Scientist: The binder covers a largely nonpolar helix face, bordered by strands and loops, on TusB, a sulfurtransferase complex subunit from Gammaproteobacteria.

The target is: MILHTINKPAALRLCEKLIQADDQVILIEEGVYLANTDMPGEVSVICTDAMARGWDVGDVKQIDYAEFVSLTVQAEKVCNWF

The starting minibinder is: SSKFKFSLEELKEIVAKLMKKGDKETARSLLYNFLQAINEEAKNKGEIELDDEFVKEFGELFKEVLGQ

Co-folded model of the target and the binder:
């Protein structure tokens, strides 16, 4: 189980086939535009990044940066796609 | 218990200098690299206690650097 952090829509083509169904995905910075799109894994989005960009995240789970820090520290494995 | 200590004071100073120079890209990379280093240390020690204030302060630093 891997924590994937994606910071821009273009990064998805690098990682989409590597994300397993039970992996966690955090959408951060411009990556928030991937919220509400067809995404692999268990997706969360940084609330303040989505709000700052006026992006409707639908039913995607929203987290703050403190939660992002905690999740990343505790993850078994972390992959960043920037 | 095994306690893992990180100092945000030094990180904040370096980030502030980079942001003042307009070097957001280096500041951003430093935050992610520091967070990755904490994750690696937590895995090596097996169990890490993170102070709630540390997590909150680090989250605020991310918000400052990455926010627009």
């Amino acid at each position: 189980m891997i924590l994937h952090t994606i910071n821009k829509p273009a990064a998805l083509r690098l990682c989409e086939k590597l994300i397993q169904a039970d992996d966690q995905v955090i959408l951060i910075e411009e990556g928030v535009y991937l919220a509400n799109t067809d995404m692999p894994g268990e997706v969360s989005v940084i609330c303040t990044d989505a709000m700052a960009r006026g992006w409707d995240v639908g039913d995607v789970k929203q987290i703050d940066y403190a939660e992002f820090v905690s999740l990343t520290v505790q993850a078994e494995k972390v992959c960043n796609w920037f | 218990s095994s306690k893992f200590k990180f100092s945000l004071e030094e990180l904040k100073e370096i980030v502030a200098k980079l942001m003042k120079k307009g070097d957001k890209e280096t500041a951003r990379s430093l935050l992610y690299n520091f967070l990755q280093a904490i994750n690696e240390e937590a895995k090596n020690k097996g169990e890490i206690e993170l102070d709630d204030e540390f997590v909150k302060e680090f989250g605020e630093l991310f918000k400052e650097v990455l926010g627009q």

Colleague: All structures and binding changes here come from a model's assessment of each interface, not from measurement. Each mutant is compared with the template, the best design so far.

Scientist: Binder R28 forms a salt bridge with target E29. Suppose R28S is introduced: what happens to binding?

Colleague: It is predicted to improve, and the substitution is kept. S28 has no stable target contact, so the contacts don't explain the gain.

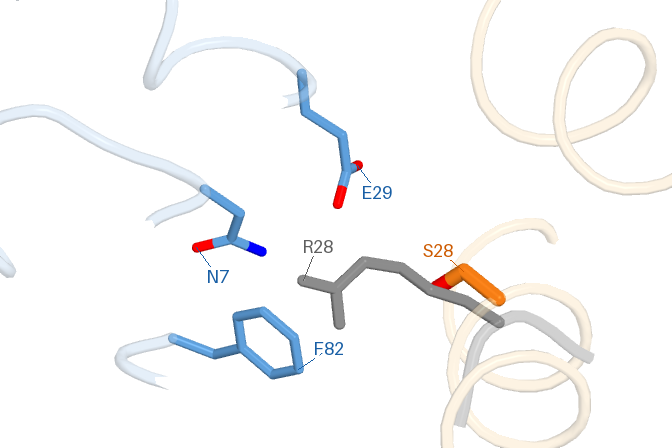
R28S near target E29 and F82, with the old side chain gray, the new one orange and target residues blue. In every panel, a dashed line is a polar contact in that particular model; the description keeps to bonds found in a majority of the models.

Scientist: Binder K63 rests against target Y65. With K63W as the only difference, does binding stay the same?

Colleague: No, predicted binding decreases, so K63 stays. Tryptophan touches target T48 as well as Y65, but may be too bulky to sit comfortably.

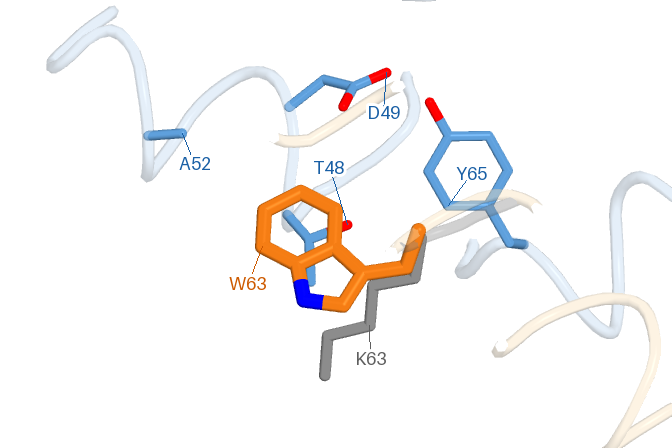
K63W near target T48 and Y65.

Scientist: Binder N39 hydrogen-bonds to the backbone of target T72, V73 and A75, while E40 has no lasting contact. After N39Q and E40D, does binding go down?

Colleague: Yes, steeply in the model. Q39 lies against target T72, V73 and V78 but bonds only to A75. Its extra length may spoil the geometry, though E40D could contribute.

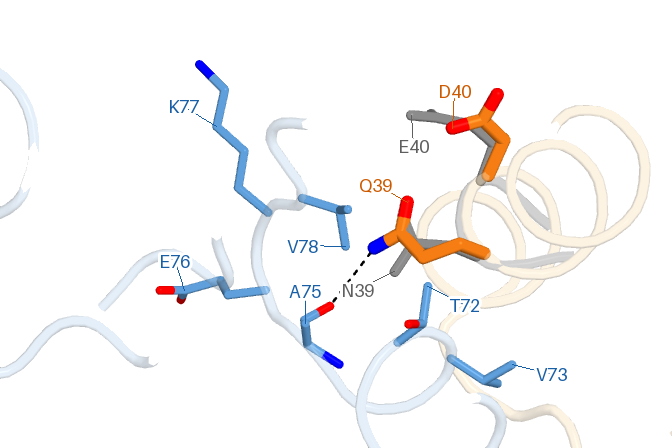
N39Q and E40D with target T72, V73, A75 and V78.

Scientist: Binder G59, in helix 3, grazes target Y65, A66 and V69. Would I regret ordering G59V?

Colleague: Probably; predicted binding is much worse. The model finds no reliable pose, perhaps because the helices approach too closely for valine to fit.

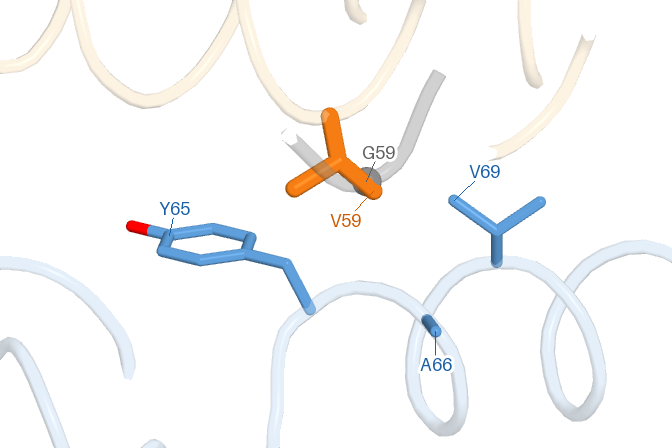
G59V near target Y65, A66 and V69.

Scientist: Binder Q36, in helix 2, brushes target V78 and N80. What happens with Q36R?

Colleague: Binding is expected to weaken greatly. The binder's placement becomes uncertain; a long, charged arginine may not fit beside that target strand.

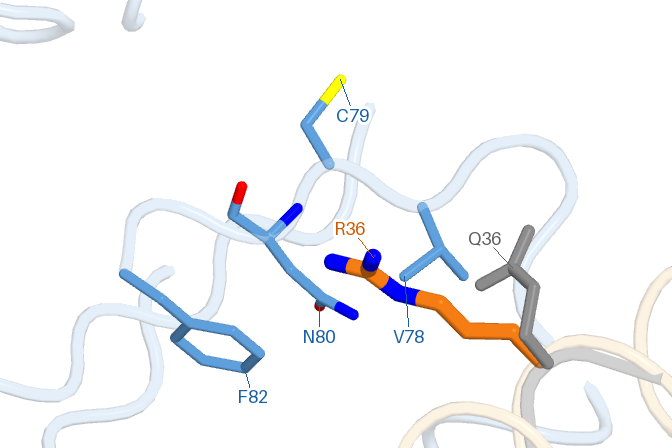
Q36R laid onto the template's pose, near target V78 and N80.

Scientist: Binder Y32 touches target I28, F68 and F82 and hydrogen-bonds to E29. With Y32M alone, does binding remain the same?

Colleague: Yes, roughly, by prediction, and the template stands. Methionine keeps the contacts with target F68 and F82, suggesting that nonpolar packing matters more than the hydrogen bond.

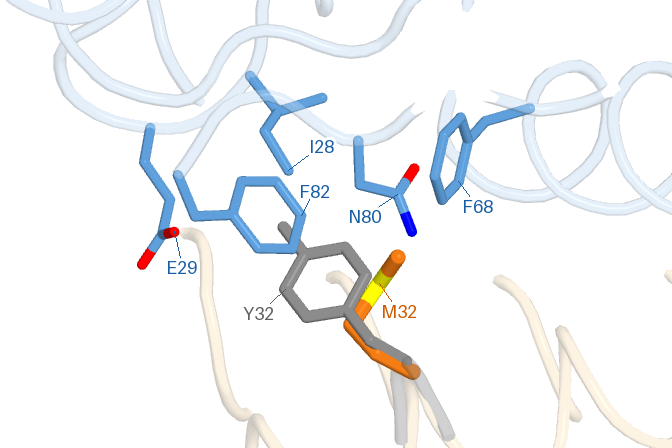
Y32M near target I28, E29, F68 and F82.

Scientist: Back to binder N39 and its bonds to the target backbone. Does binding drop after N39L?

Colleague: Yes, the predicted drop is large, and no dependable pose emerges. Leucine is similar in size but its side chain cannot hydrogen-bond, which points to asparagine's amide as important.

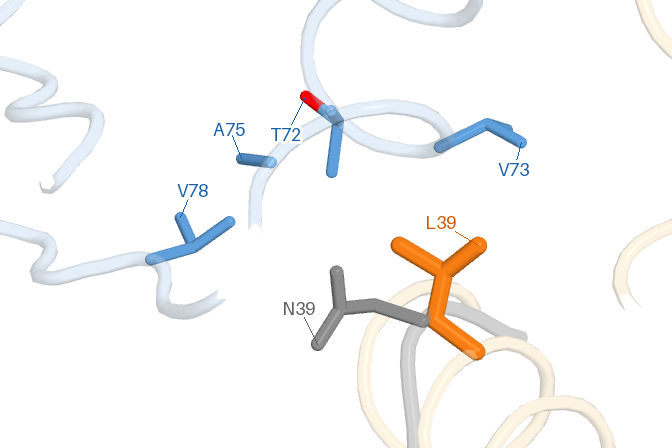
N39L near target T72, V73 and A75.

Scientist: Binder Y32 bonds to target E29 beside the nonpolar patch, and binder F58 contacts target V69. Would I regret Y32F with F58L?

Colleague: No, modelled binding improves, and both enter the template. F32 retains target I28, F68 and F82, L58 retains V69, and binder K24 gains a salt bridge to E29. Removing the hydroxyl may free E29 for that lysine, but neither substitution can be credited alone.

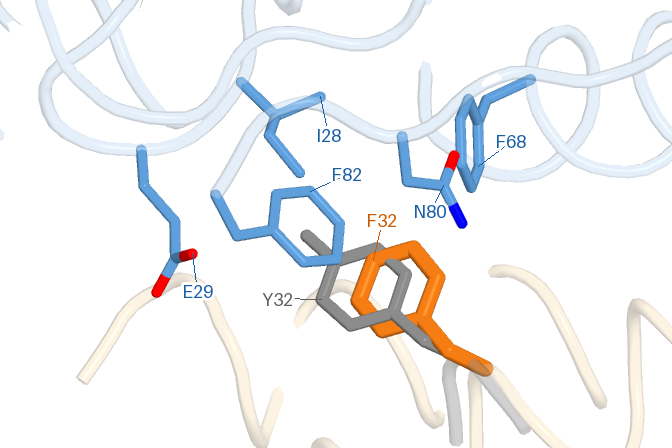
Y32F near target I28, E29, F68 and F82.

Scientist: Binder L35 nestles against target F68, V69 and T72, and binder K63 now touches target T48. Suppose L35A and K63E come together?

Colleague: Predicted binding falls sharply. E63 hydrogen-bonds to target T48 and meets Y65, but A35 only skims T72. A gap left by leucine is a plausible cause, though the effects aren't separated.

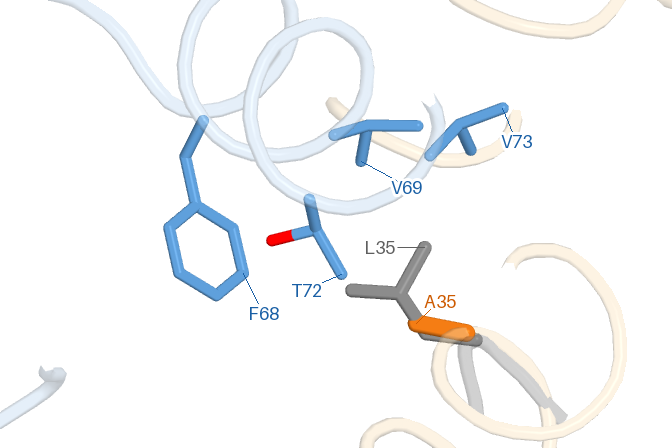
L35A near target F68, V69 and T72.

Scientist: Binder G59 still sits just off target Y65, A66 and V69. Is binding unchanged with G59E alone?

Colleague: No, it is computed to be far weaker. As with valine, there is no trustworthy pose, which again suggests too little room.

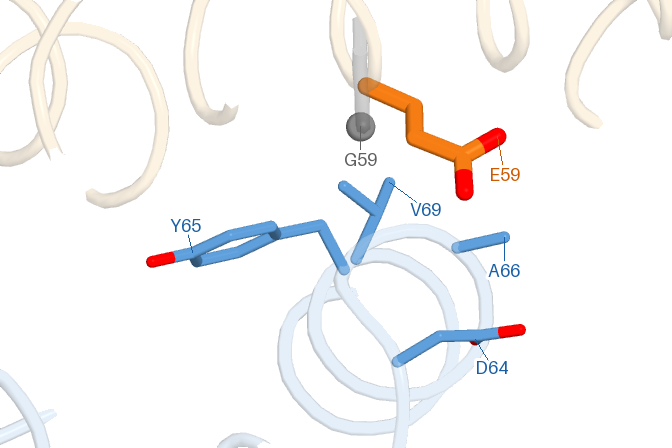
G59E near target Y65, A66 and V69.

Scientist: Binder L66, late in helix 3, leans on target E29 and Y65. Does binding go down after L66M?

Colleague: No, it goes up in the prediction, and M66 is carried forward. It keeps both contacts, and its backbone hydrogen-bonds to target R53. The flexible side chain may let the helix end settle better.

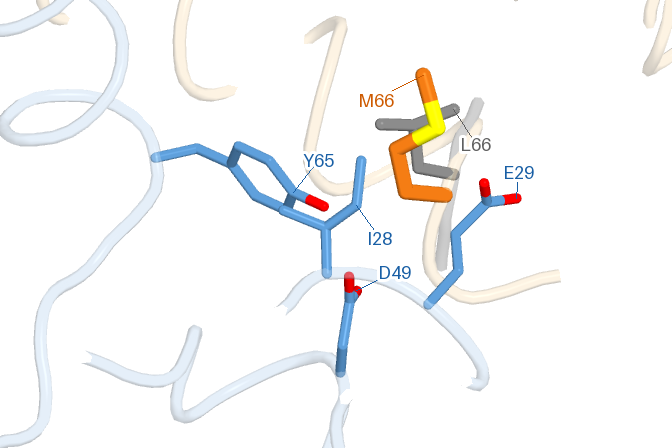
L66M near target E29 and Y65.

Scientist: Binder M66 has those contacts, while L61 has no steady target partner. Would I regret ordering L61M with M66F?

Colleague: Probably; expected binding is far worse. F66 touches target I28, E29 and Y65, but the R53 bond disappears. The rigid ring may shift the backbone, although L61M could share the blame.

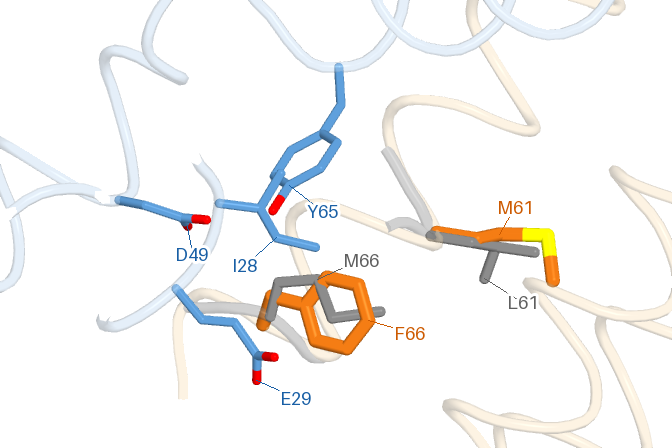
M66F and L61M with target I28, E29 and Y65.

Scientist: Binder K5, in helix 1, has no persistent target contact. What would K5R do?

Colleague: It weakens predicted binding. Arginine makes no stable contact either, so the interface offers no explanation.

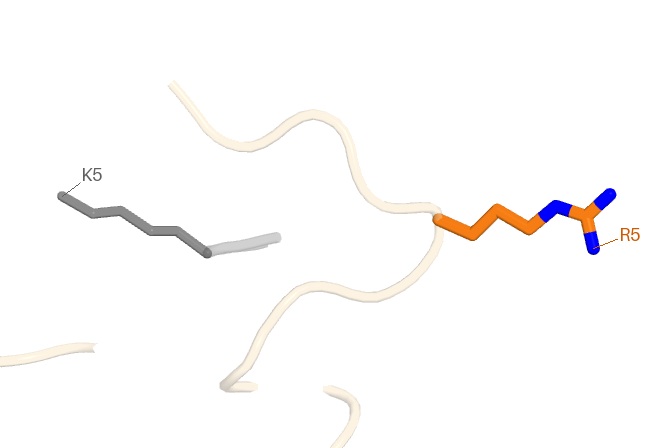
K5R with the old binder laid onto the new pose and no target residue close enough to draw.

Scientist: Binder loop residue L50 covers target V73, and M66 meets target E29, Y65 and R53. With L50V and M66H, does binding hold level?

Colleague: No, the model has it decreasing. V50 hardly reaches V73, H66 keeps E29 and Y65 but lacks the R53 bond, and binder K63 leaves target T48. Either substitution could be responsible.

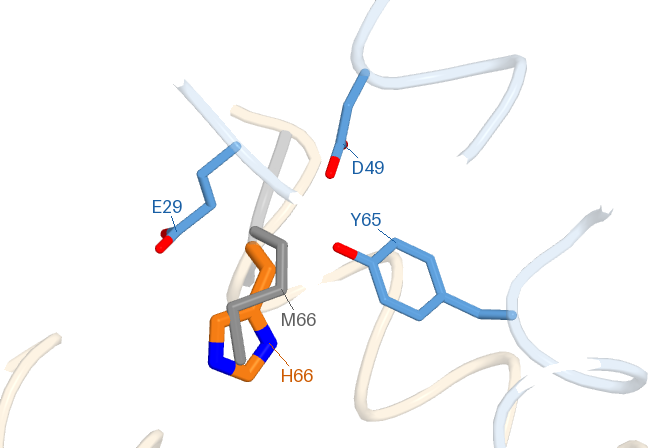
M66H near target E29 and Y65.

Scientist: Binder K43, in helix 2, hydrogen-bonds to the backbone of target E76. Does binding fall after K43Y?

Colleague: Yes, a large fall is predicted. Tyrosine rests on E76 without that bond, so this target loop seems to prefer lysine's flexible, positive donor.

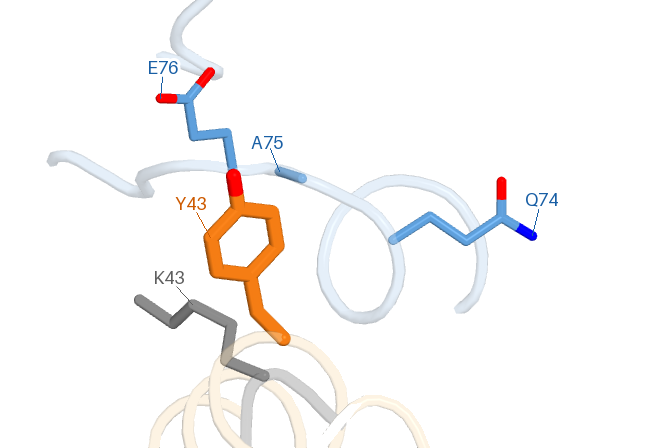
K43Y near target A75 and E76.

Scientist: Binder L35 contacts target F68, V69 and T72, and K63 contacts target T48. Is L35Y with K63L an order I'd regret?

Colleague: Probably; computed binding is much poorer, and the binder cannot be placed reliably. Tyrosine may overfill leucine's space, but K63L clouds that reading.

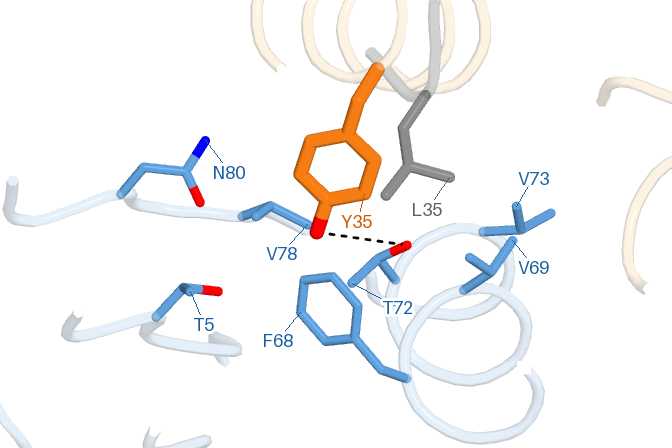
L35Y near target F68, V69 and T72.

Scientist: Suppose that same leucine, on target F68, V69 and T72, changes alone, as L35Q?

Colleague: Little change is predicted, and the template keeps leucine. Glutamine still meets F68 and T72 and hydrogen-bonds to target T72 and N80. Those bonds may offset packing lost at target V69 and V73.

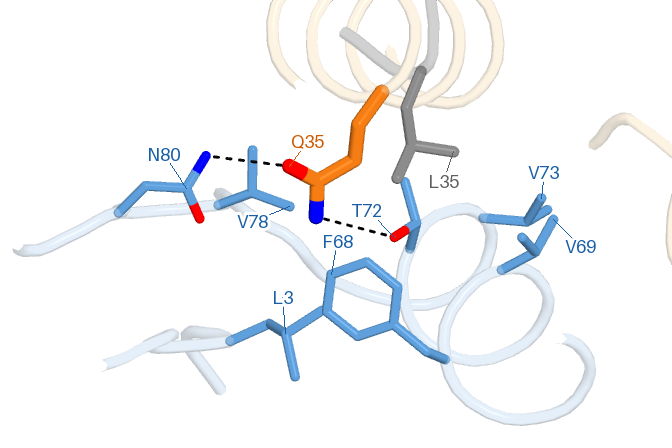
L35Q near target F68, T72 and N80.

Scientist: Binder L35 keeps that packing, and A42 lightly touches target V73. With L35R and A42I, is binding the same?

Colleague: No, it is expected to decrease. R35 hydrogen-bonds to target T5, T72 and N80, and I42 presses on V73, but binder I38 and N39 lose their hold on V73. Either larger side chain might nudge helix 2 out of position.

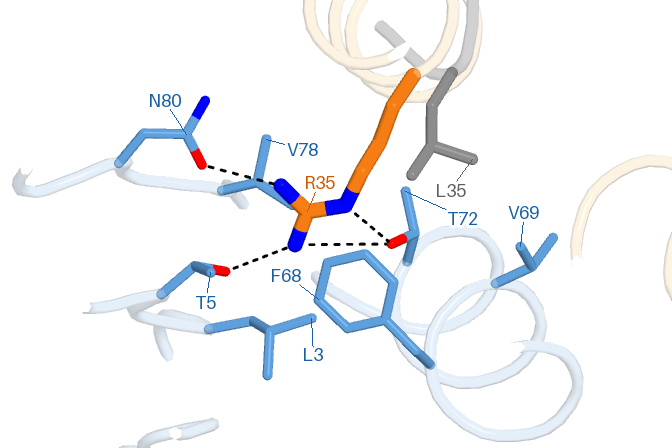
L35R near target T5, F68, T72 and N80.

Scientist: Which design comes out best?

Colleague: The one carrying R28S, Y32F, F58L and L66M, whose interface is confidently modelled and whose predicted binding is far better than the start's: SSKFKFSLEELKEIVAKLMKKGDKETASSLLFNFLQAINEEAKNKGEIELDDEFVKELGELFKEVMGQ

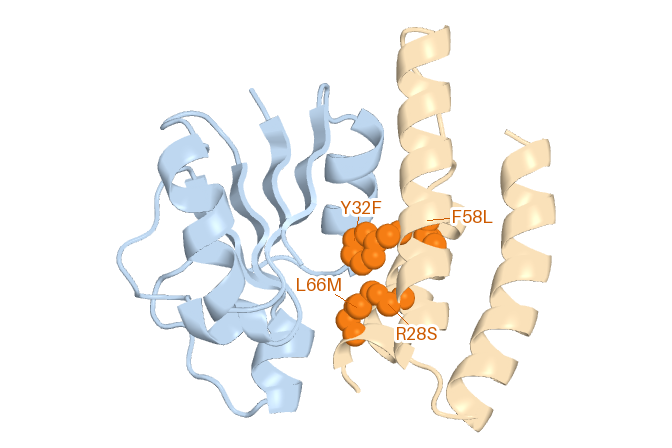
The final complex, with the target pale blue, the binder pale orange and side chains that differ from the start as orange spheres.

Scientist: So what does this target want from a binder?

Colleague: The predictions favor a nonpolar center: binder F32 on target I28, F68 and F82, with binder L35, I38, L50, V55, L58 and F62 along the target helix from Y65 to V73. Binder position 32 needs no hydroxyl, position 35 suits a medium-sized leucine or glutamine, and position 59 favors glycine.

Around that center, they favor binder N39 and K43 bonding to the target backbone, K24 pairing with target E29, and a flexible M66 whose backbone reaches target R53. Serine is preferred to arginine at binder position 28.

They argue against replacing binder N39, K43 or G59, against arginine at 5 or 36, and against tryptophan at 63. Less certainly, since these come from paired substitutions, they disfavor rings at 66 and very small or large side chains at 35.